User: The target is a YdhG-like domain-containing protein from Sphingobacteriaceae: MPAKNIDEYISGFPADIQRRLQEVRTAIKQAVPEAEEAIKYAIPTFVLNGNIVSFAAYKNHIGVYPVPKGDEKFERAIASFKAEKSTAQFRHNMPIPLQMISELTRLRVKEMSEEAAVKKIK

The starting nanobody, numbered sequentially along its chain, is: EVQLVESGGGLVQPGGSLRLSCVGSGRIDESHPMGWYRQAPGQEPEFLARIYVGDILEYADSVKGRFTISRDLAKSTVYLQMDYLKPEDTAVYYCNAIDIATWKEAWGQGTQVTVSS

This is the structural model for those sequences.
Amino acid sequence: MPAKNIDEYISGFPADIQRRLQEVRTAIKQAVPEAEEAIKYAIPTFVLNGNIVSFAAYKNHIGVYPVPKGDEKFERAIASFKAEKSTAQFRHNMPIPLQMISELTRLRVKEMSEEAAVKKIK
Amino acid sequence: EVQLVESGGGLVQPGGSLRLSCVGSGRIDESHPMGWYRQAPGQEPEFLARIYVGDILEYADSVKGRFTISRDLAKSTVYLQMDYLKPEDTAVYYCNAIDIATWKEAWGQGTQVTVSS
């Protein structure tokens, strides 16, 4: 059965993975404190006028999606973590760049605001 | 875009078993929840089972204990093992995949399962 909330989701993993998931969750929450926590298709999802970011633990990494467009500095910083389909991957055997996850989250909110404004004009 | 093709349907006697397969033509990976639905004539589609990210499983009460979902990511394939089949299991069976990075769904064309003496 899918977890009912992010606490329950995280509790299903080994202790070291739980700690890494909590760090990712905290980085997202601190970046956009007004976002609400949810579970969508069995994974942690933050919502603010739509789904802003989701994350999940995999065998060898934590995935975060979707990765928004950013400036050249952001694009260079995230390049080694990017995978196909607008996904960032953070391997379990490497430090997690938490400030990058926070920036990704803020850029995601900006991207959604800009998309909403364009749809109203069109 | 993922395209899905079901196979393994057919005619089986009550009490029998079938194994359905659903092969994805795109790159299906562990970020794609995959599931099975069925629809009998004149009825609404019924959810049966889903395998989520991290191999989290969900079953409808109507099939729990008789049906088993599994997948082989190397073959981009999800399976539905159906045991102890009953006439009321007669339906067209559809597989579904969800890309959680885009929230887009893909559906197969369906495969007929008929349980009859």

Where do they meet?

Model: CDR1 lies against the target's Y58, E84 and K85. CDR2 covers the target's M1, P2 and loop residues Y41 and A42, while CDR3 reaches its Y41 and strand residues K40, I43 and Y65. All structures and binding effects here are computed predictions, not measurements. Each trial is compared with the parent, the best design so far.

User: What do I98V and I100Y do in the binder's CDR3?

Model: Together they outperform the start by a wide margin in silico and become the parent. V98 keeps isoleucine's contact with target Y41. Y100 still meets target I43 and Y65, but also lies against Y41 and hydrogen-bonds to its backbone, while binder D99 gains a salt bridge to target K85. Tyrosine plausibly suits a greasy patch with a polar edge, though neither substitution is isolated.

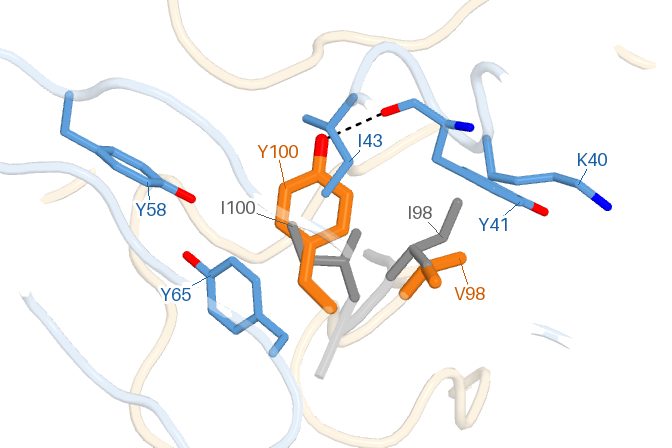
I100Y and I98V near target Y41, I43 and Y65, with old side chains gray, new ones orange and target residues blue. These views use one predicted model apiece and draw its polar contacts as dashes; the text follows the consensus of the predictions, so the two can differ.

User: What about V53W with A101Y?

Model: The pair is far inferior by the score. In the parent, V53 touches target Y58 and A101 touches target K85. The variant cannot be placed reliably, so crowding by the large rings is only a guess.

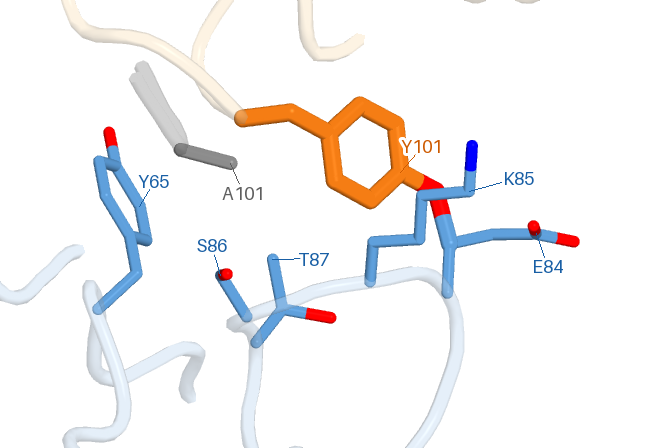
A101Y near target Y65, K85 and S86.

User: And I56Y in CDR2?

Model: It underperforms heavily in silico. Isoleucine nestles against target M1 and P2, whereas tyrosine only grazes them. Binder L57 loses its backbone hydrogen bond to M1, and binder E58 leaves P2, suggesting that the ring fits poorly.

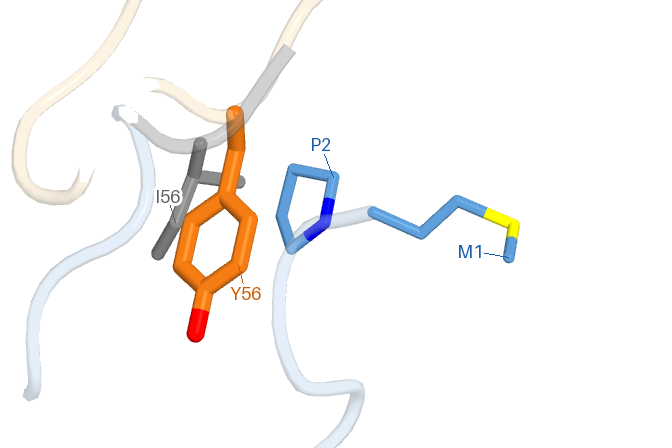
I56Y beside target M1 and P2.

User: How does I56V fare with W103M in CDR3?

Model: This pair is superior by the score and becomes the parent. V56 retains target M1 and P2. Where tryptophan met target K40 and Y41, flexible methionine meets Y41 and I43, and binder E105 regains a hydrogen bond to Y41. Either substitution could carry the gain.

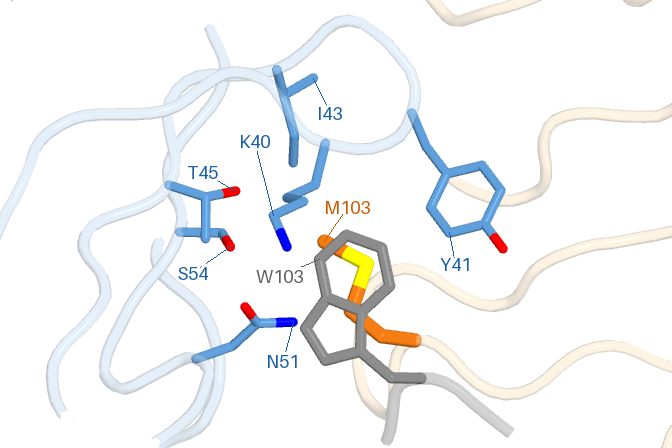
W103M near target K40, Y41 and I43.

User: What happens with Y52I and L57I in CDR2?

Model: They are much inferior by the score. Y52 spans target P2, Y41 and A42, but isoleucine reaches only A42. Position 57 loses its backbone bond to target M1, and binder R50 leaves target Y41. Both losses may matter.

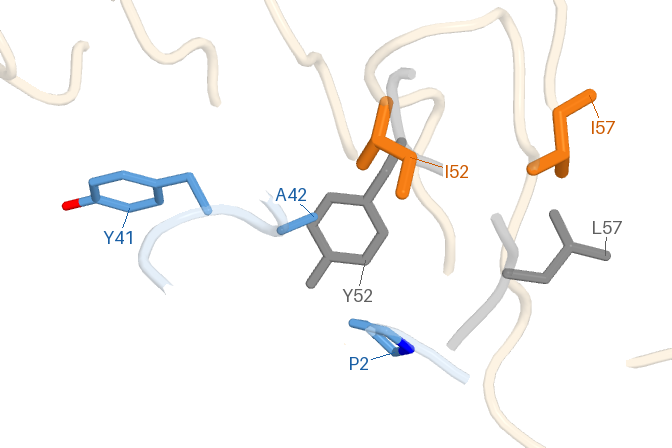
Y52I and L57I near target P2, Y41 and A42.

User: And Y52V with P33Q in CDR1?

Model: In silico, they underperform badly. Q33 hydrogen-bonds to the backbone of target Y41, which proline only brushed, but V52 keeps just target A42. Binder D29 also approaches the like-charged target E84. The new bond apparently cannot offset these costs.

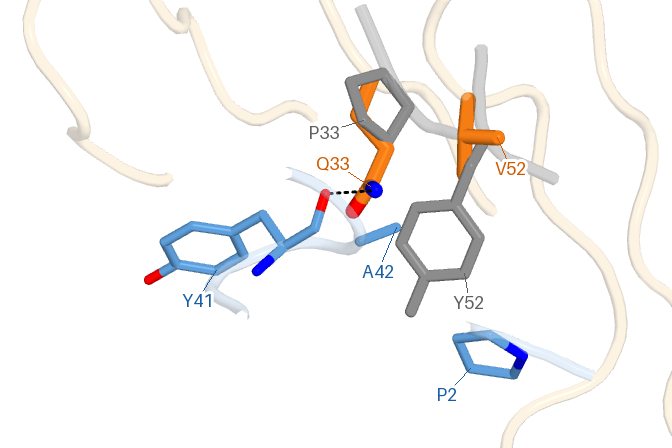
Y52V and P33Q near target P2, Y41 and A42.

User: What about Y52F with Y100M?

Model: The variant is far inferior by the score and has no dependable placement. Both tyrosines touch target Y41 in the parent, and both hydroxyls are removed, so the loss cannot be assigned to either position.

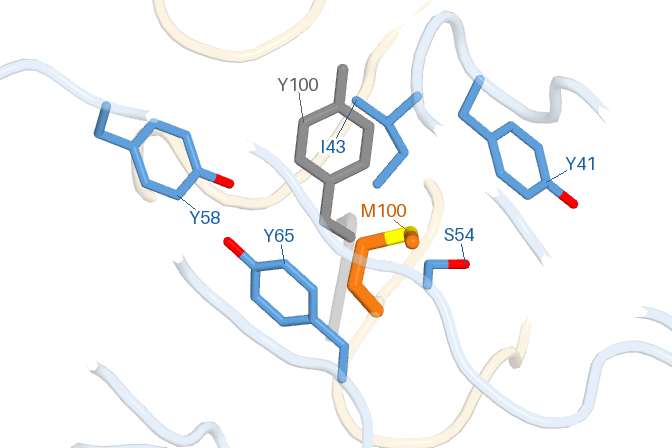
Y100M near target Y41, I43 and Y65.

User: And Y100L alone?

Model: It underperforms in silico. Leucine preserves contact with target Y41, I43 and Y65 but cannot make the side-chain hydrogen bond to Y41's backbone. Binder D99 also loses its salt bridge to target K85. Nonpolar contact alone seems less effective here.

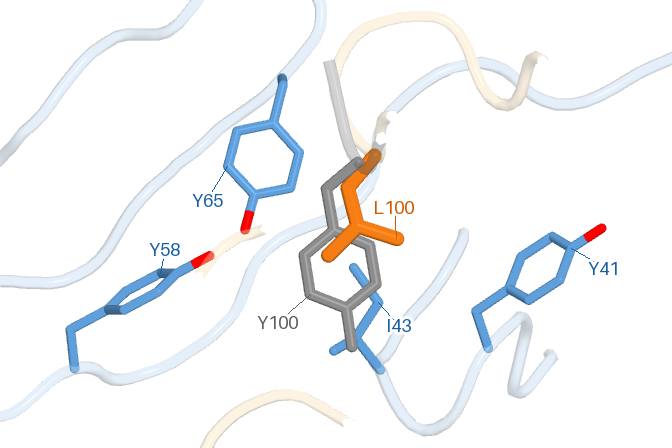
Y100L near target Y41, I43 and Y65.

User: What does V53P do in CDR2?

Model: It outperforms the parent in silico and is carried forward. Proline rests against target Y58, as valine did, and binder S31 now joins it. Proline often sits well against aromatic rings and may also steady the loop.

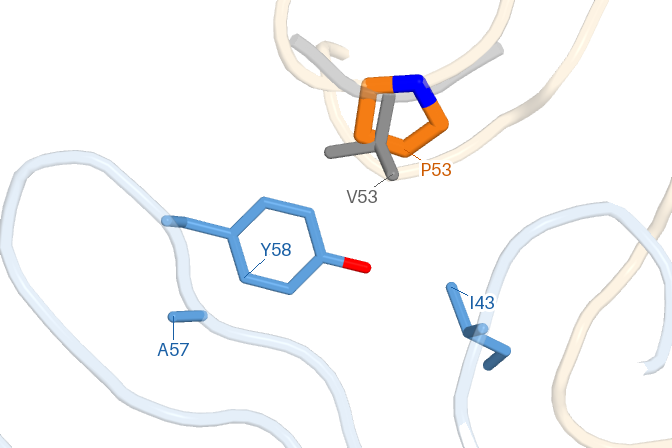
V53P near target I43 and Y58.

User: How about R50Q with A101L?

Model: By the score, they are greatly inferior. In the parent, R50 leans on target Y41, while A101 skims target Y65, P66, K85 and S86. The variant's position is uncertain, so lost arginine contact and added bulk both remain possible causes.

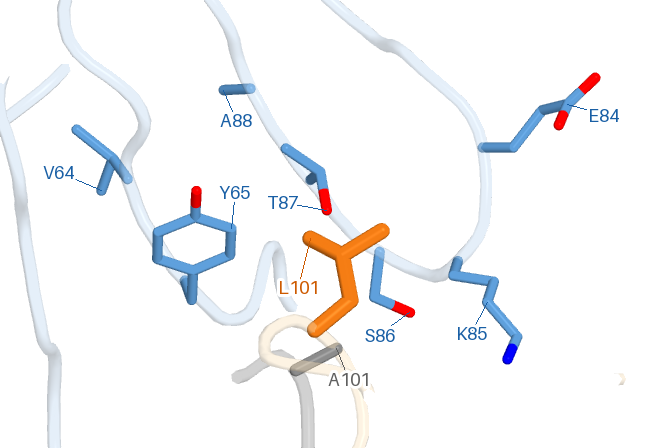
A101L near target Y65, K85 and S86, with the variant laid onto the earlier design's pose.

User: And Y100F?

Model: It underperforms sharply in silico, with no reliable binding arrangement. Only the hydroxyl is removed, which points to the bond with target Y41's backbone. The contacts do not explain why leucine was tolerated better.

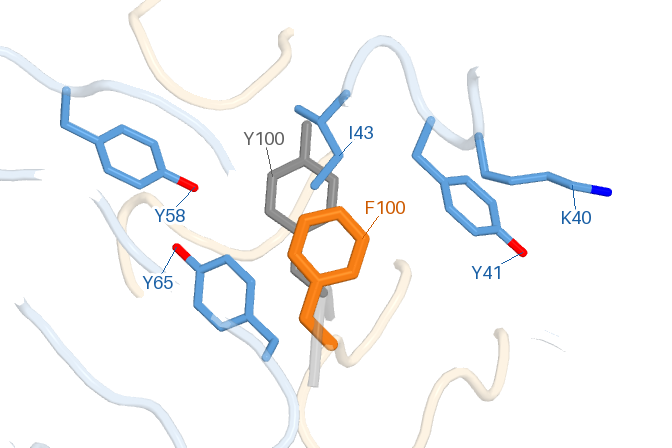
Y100F near target Y41, I43 and Y65.

User: What about R27S in CDR1 with E58Y in CDR2?

Model: That combination is far inferior by the score. The binder's new tyrosine adds target M1 to glutamate's contact with P2, but serine hardly reaches target E84, where arginine formed a salt bridge. Losing that charge pair is a plausible but unisolated cause.

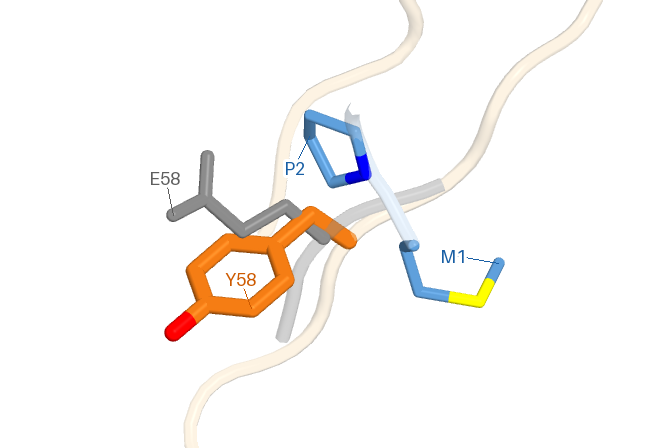
E58Y beside target M1 and P2.

User: And Y52P?

Model: It underperforms by a large margin in silico. Like isoleucine and valine, proline keeps target A42 but loses P2 and Y41. The binder shifts, and its R50 leaves target Y41. This single substitution supports a need for tyrosine's reach, although proline may also distort the loop.

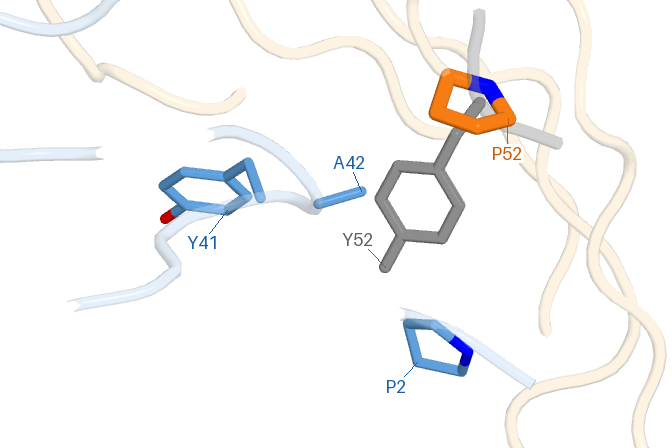
Y52P near target P2, Y41 and A42.

User: How does Y100Q compare?

Model: It is much inferior by the score, and its placement is unresolved. Glutamine can donate hydrogen bonds but lacks the ring that lies against target Y41, I43 and Y65, so polarity alone appears insufficient.

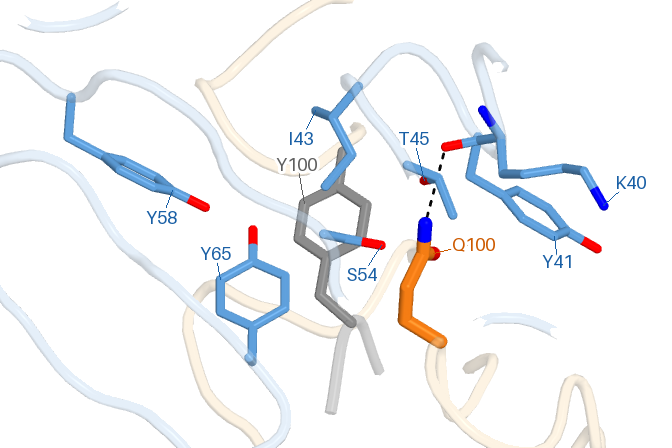
Y100Q near target Y41, I43 and Y65.

User: What about V98Y with Y100F?

Model: The pair underperforms in silico. Y98 touches target Y41 as valine did, and F100 keeps target Y41, I43 and Y65 without the hydrogen bond. Binder L57 also loses its bond to target M1. The drop is smaller than with Y100F alone, so Y98 may partly compensate.

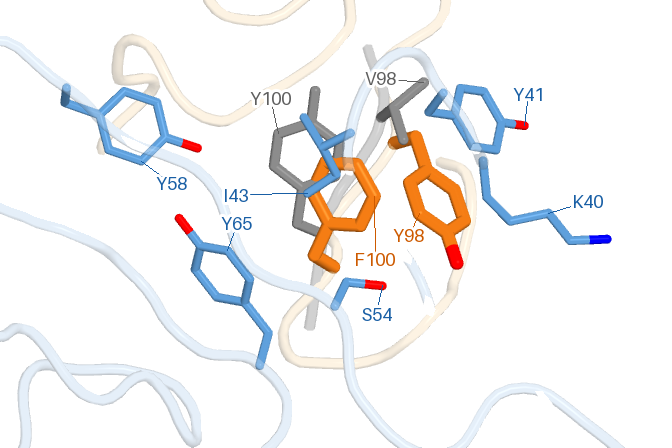
Y100F and V98Y near target Y41, I43 and Y65.

User: And V98P with T102G in CDR3?

Model: They are far inferior by the score, with no trustworthy pose. In the parent, V98 touches target Y41 and T102 has no lasting target contact. Both substitutions change backbone preferences and might misshape the loop.

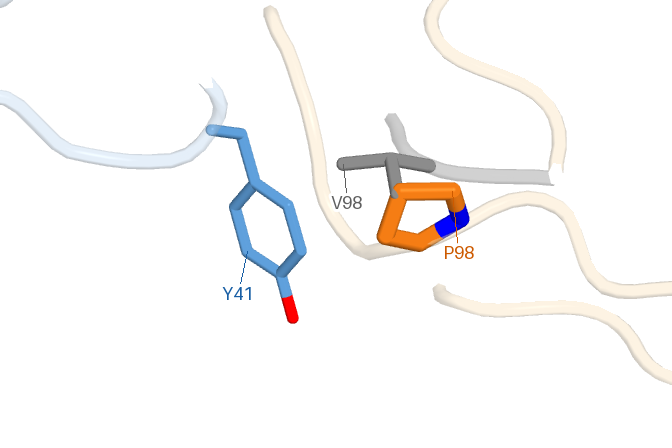
V98P beside target Y41, with the variant laid onto the earlier design's pose.

User: What do A101T and M103E do?

Model: In silico, they underperform severely. E103 forms a salt bridge with target K40 and keeps Y41, but loses methionine's contact with I43. T101 skims target N51, P66 and R108, no longer Y65, K85 or S86. The binder shifts, pulling its S31 and P53 off target Y58, which may outweigh the new charge pair.

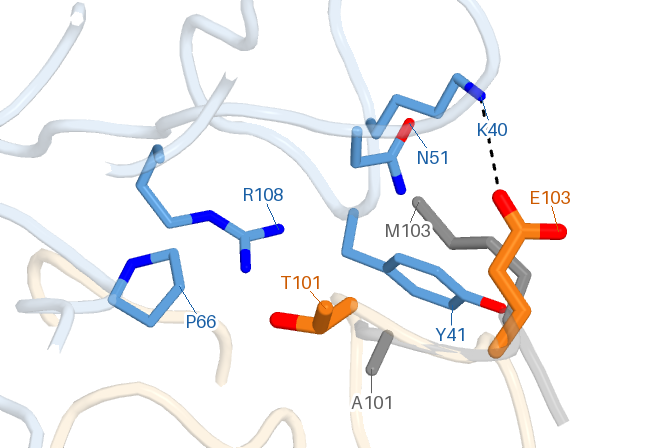
M103E and A101T near target K40, Y41, N51 and P66, with the old binder laid onto the new pose.

User: Which design is best overall?

Model: The one carrying V53P, I56V, I98V, I100Y and W103M. It is far superior to the start by the score, with a confidently predicted interface: EVQLVESGGGLVQPGGSLRLSCVGSGRIDESHPMGWYRQAPGQEPEFLARIYPGDVLEYADSVKGRFTISRDLAKSTVYLQMDYLKPEDTAVYYCNAVDYATMKEAWGQGTQVTVSS

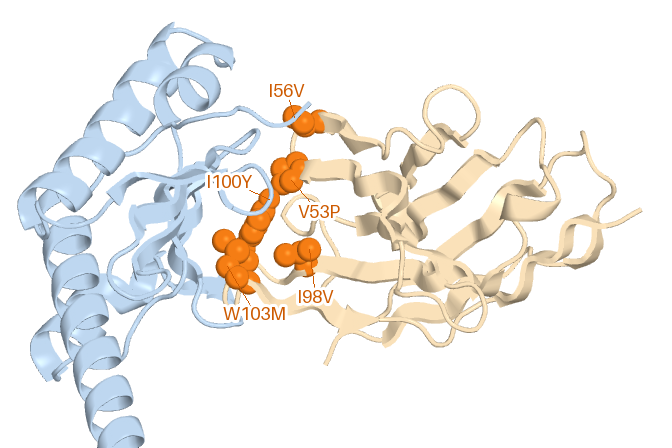
The whole final complex, with the target pale blue, the binder pale orange and side chains that differ from the start as orange spheres.

User: What does this target want from a binder?

Model: The predictions favor surrounding target Y41 with binder R50, Y52, V98, Y100, M103 and E105. Tyrosine is preferred at binder position 100, apparently for both ring and hydroxyl, and at 52, where it reaches target P2, Y41 and A42. Around that core, they favor proline at 53 against target Y58, a compact aliphatic residue at 56, and L57's backbone bond to target M1. Binder R27 and D99 supply charge partners for target E84 and K85.

The predictions argue against replacing either tyrosine or putting an aromatic ring at 56. Enlarging A101, removing R27 or R50, and charging position 103 also look unfavorable, although those changes appear only in pairs.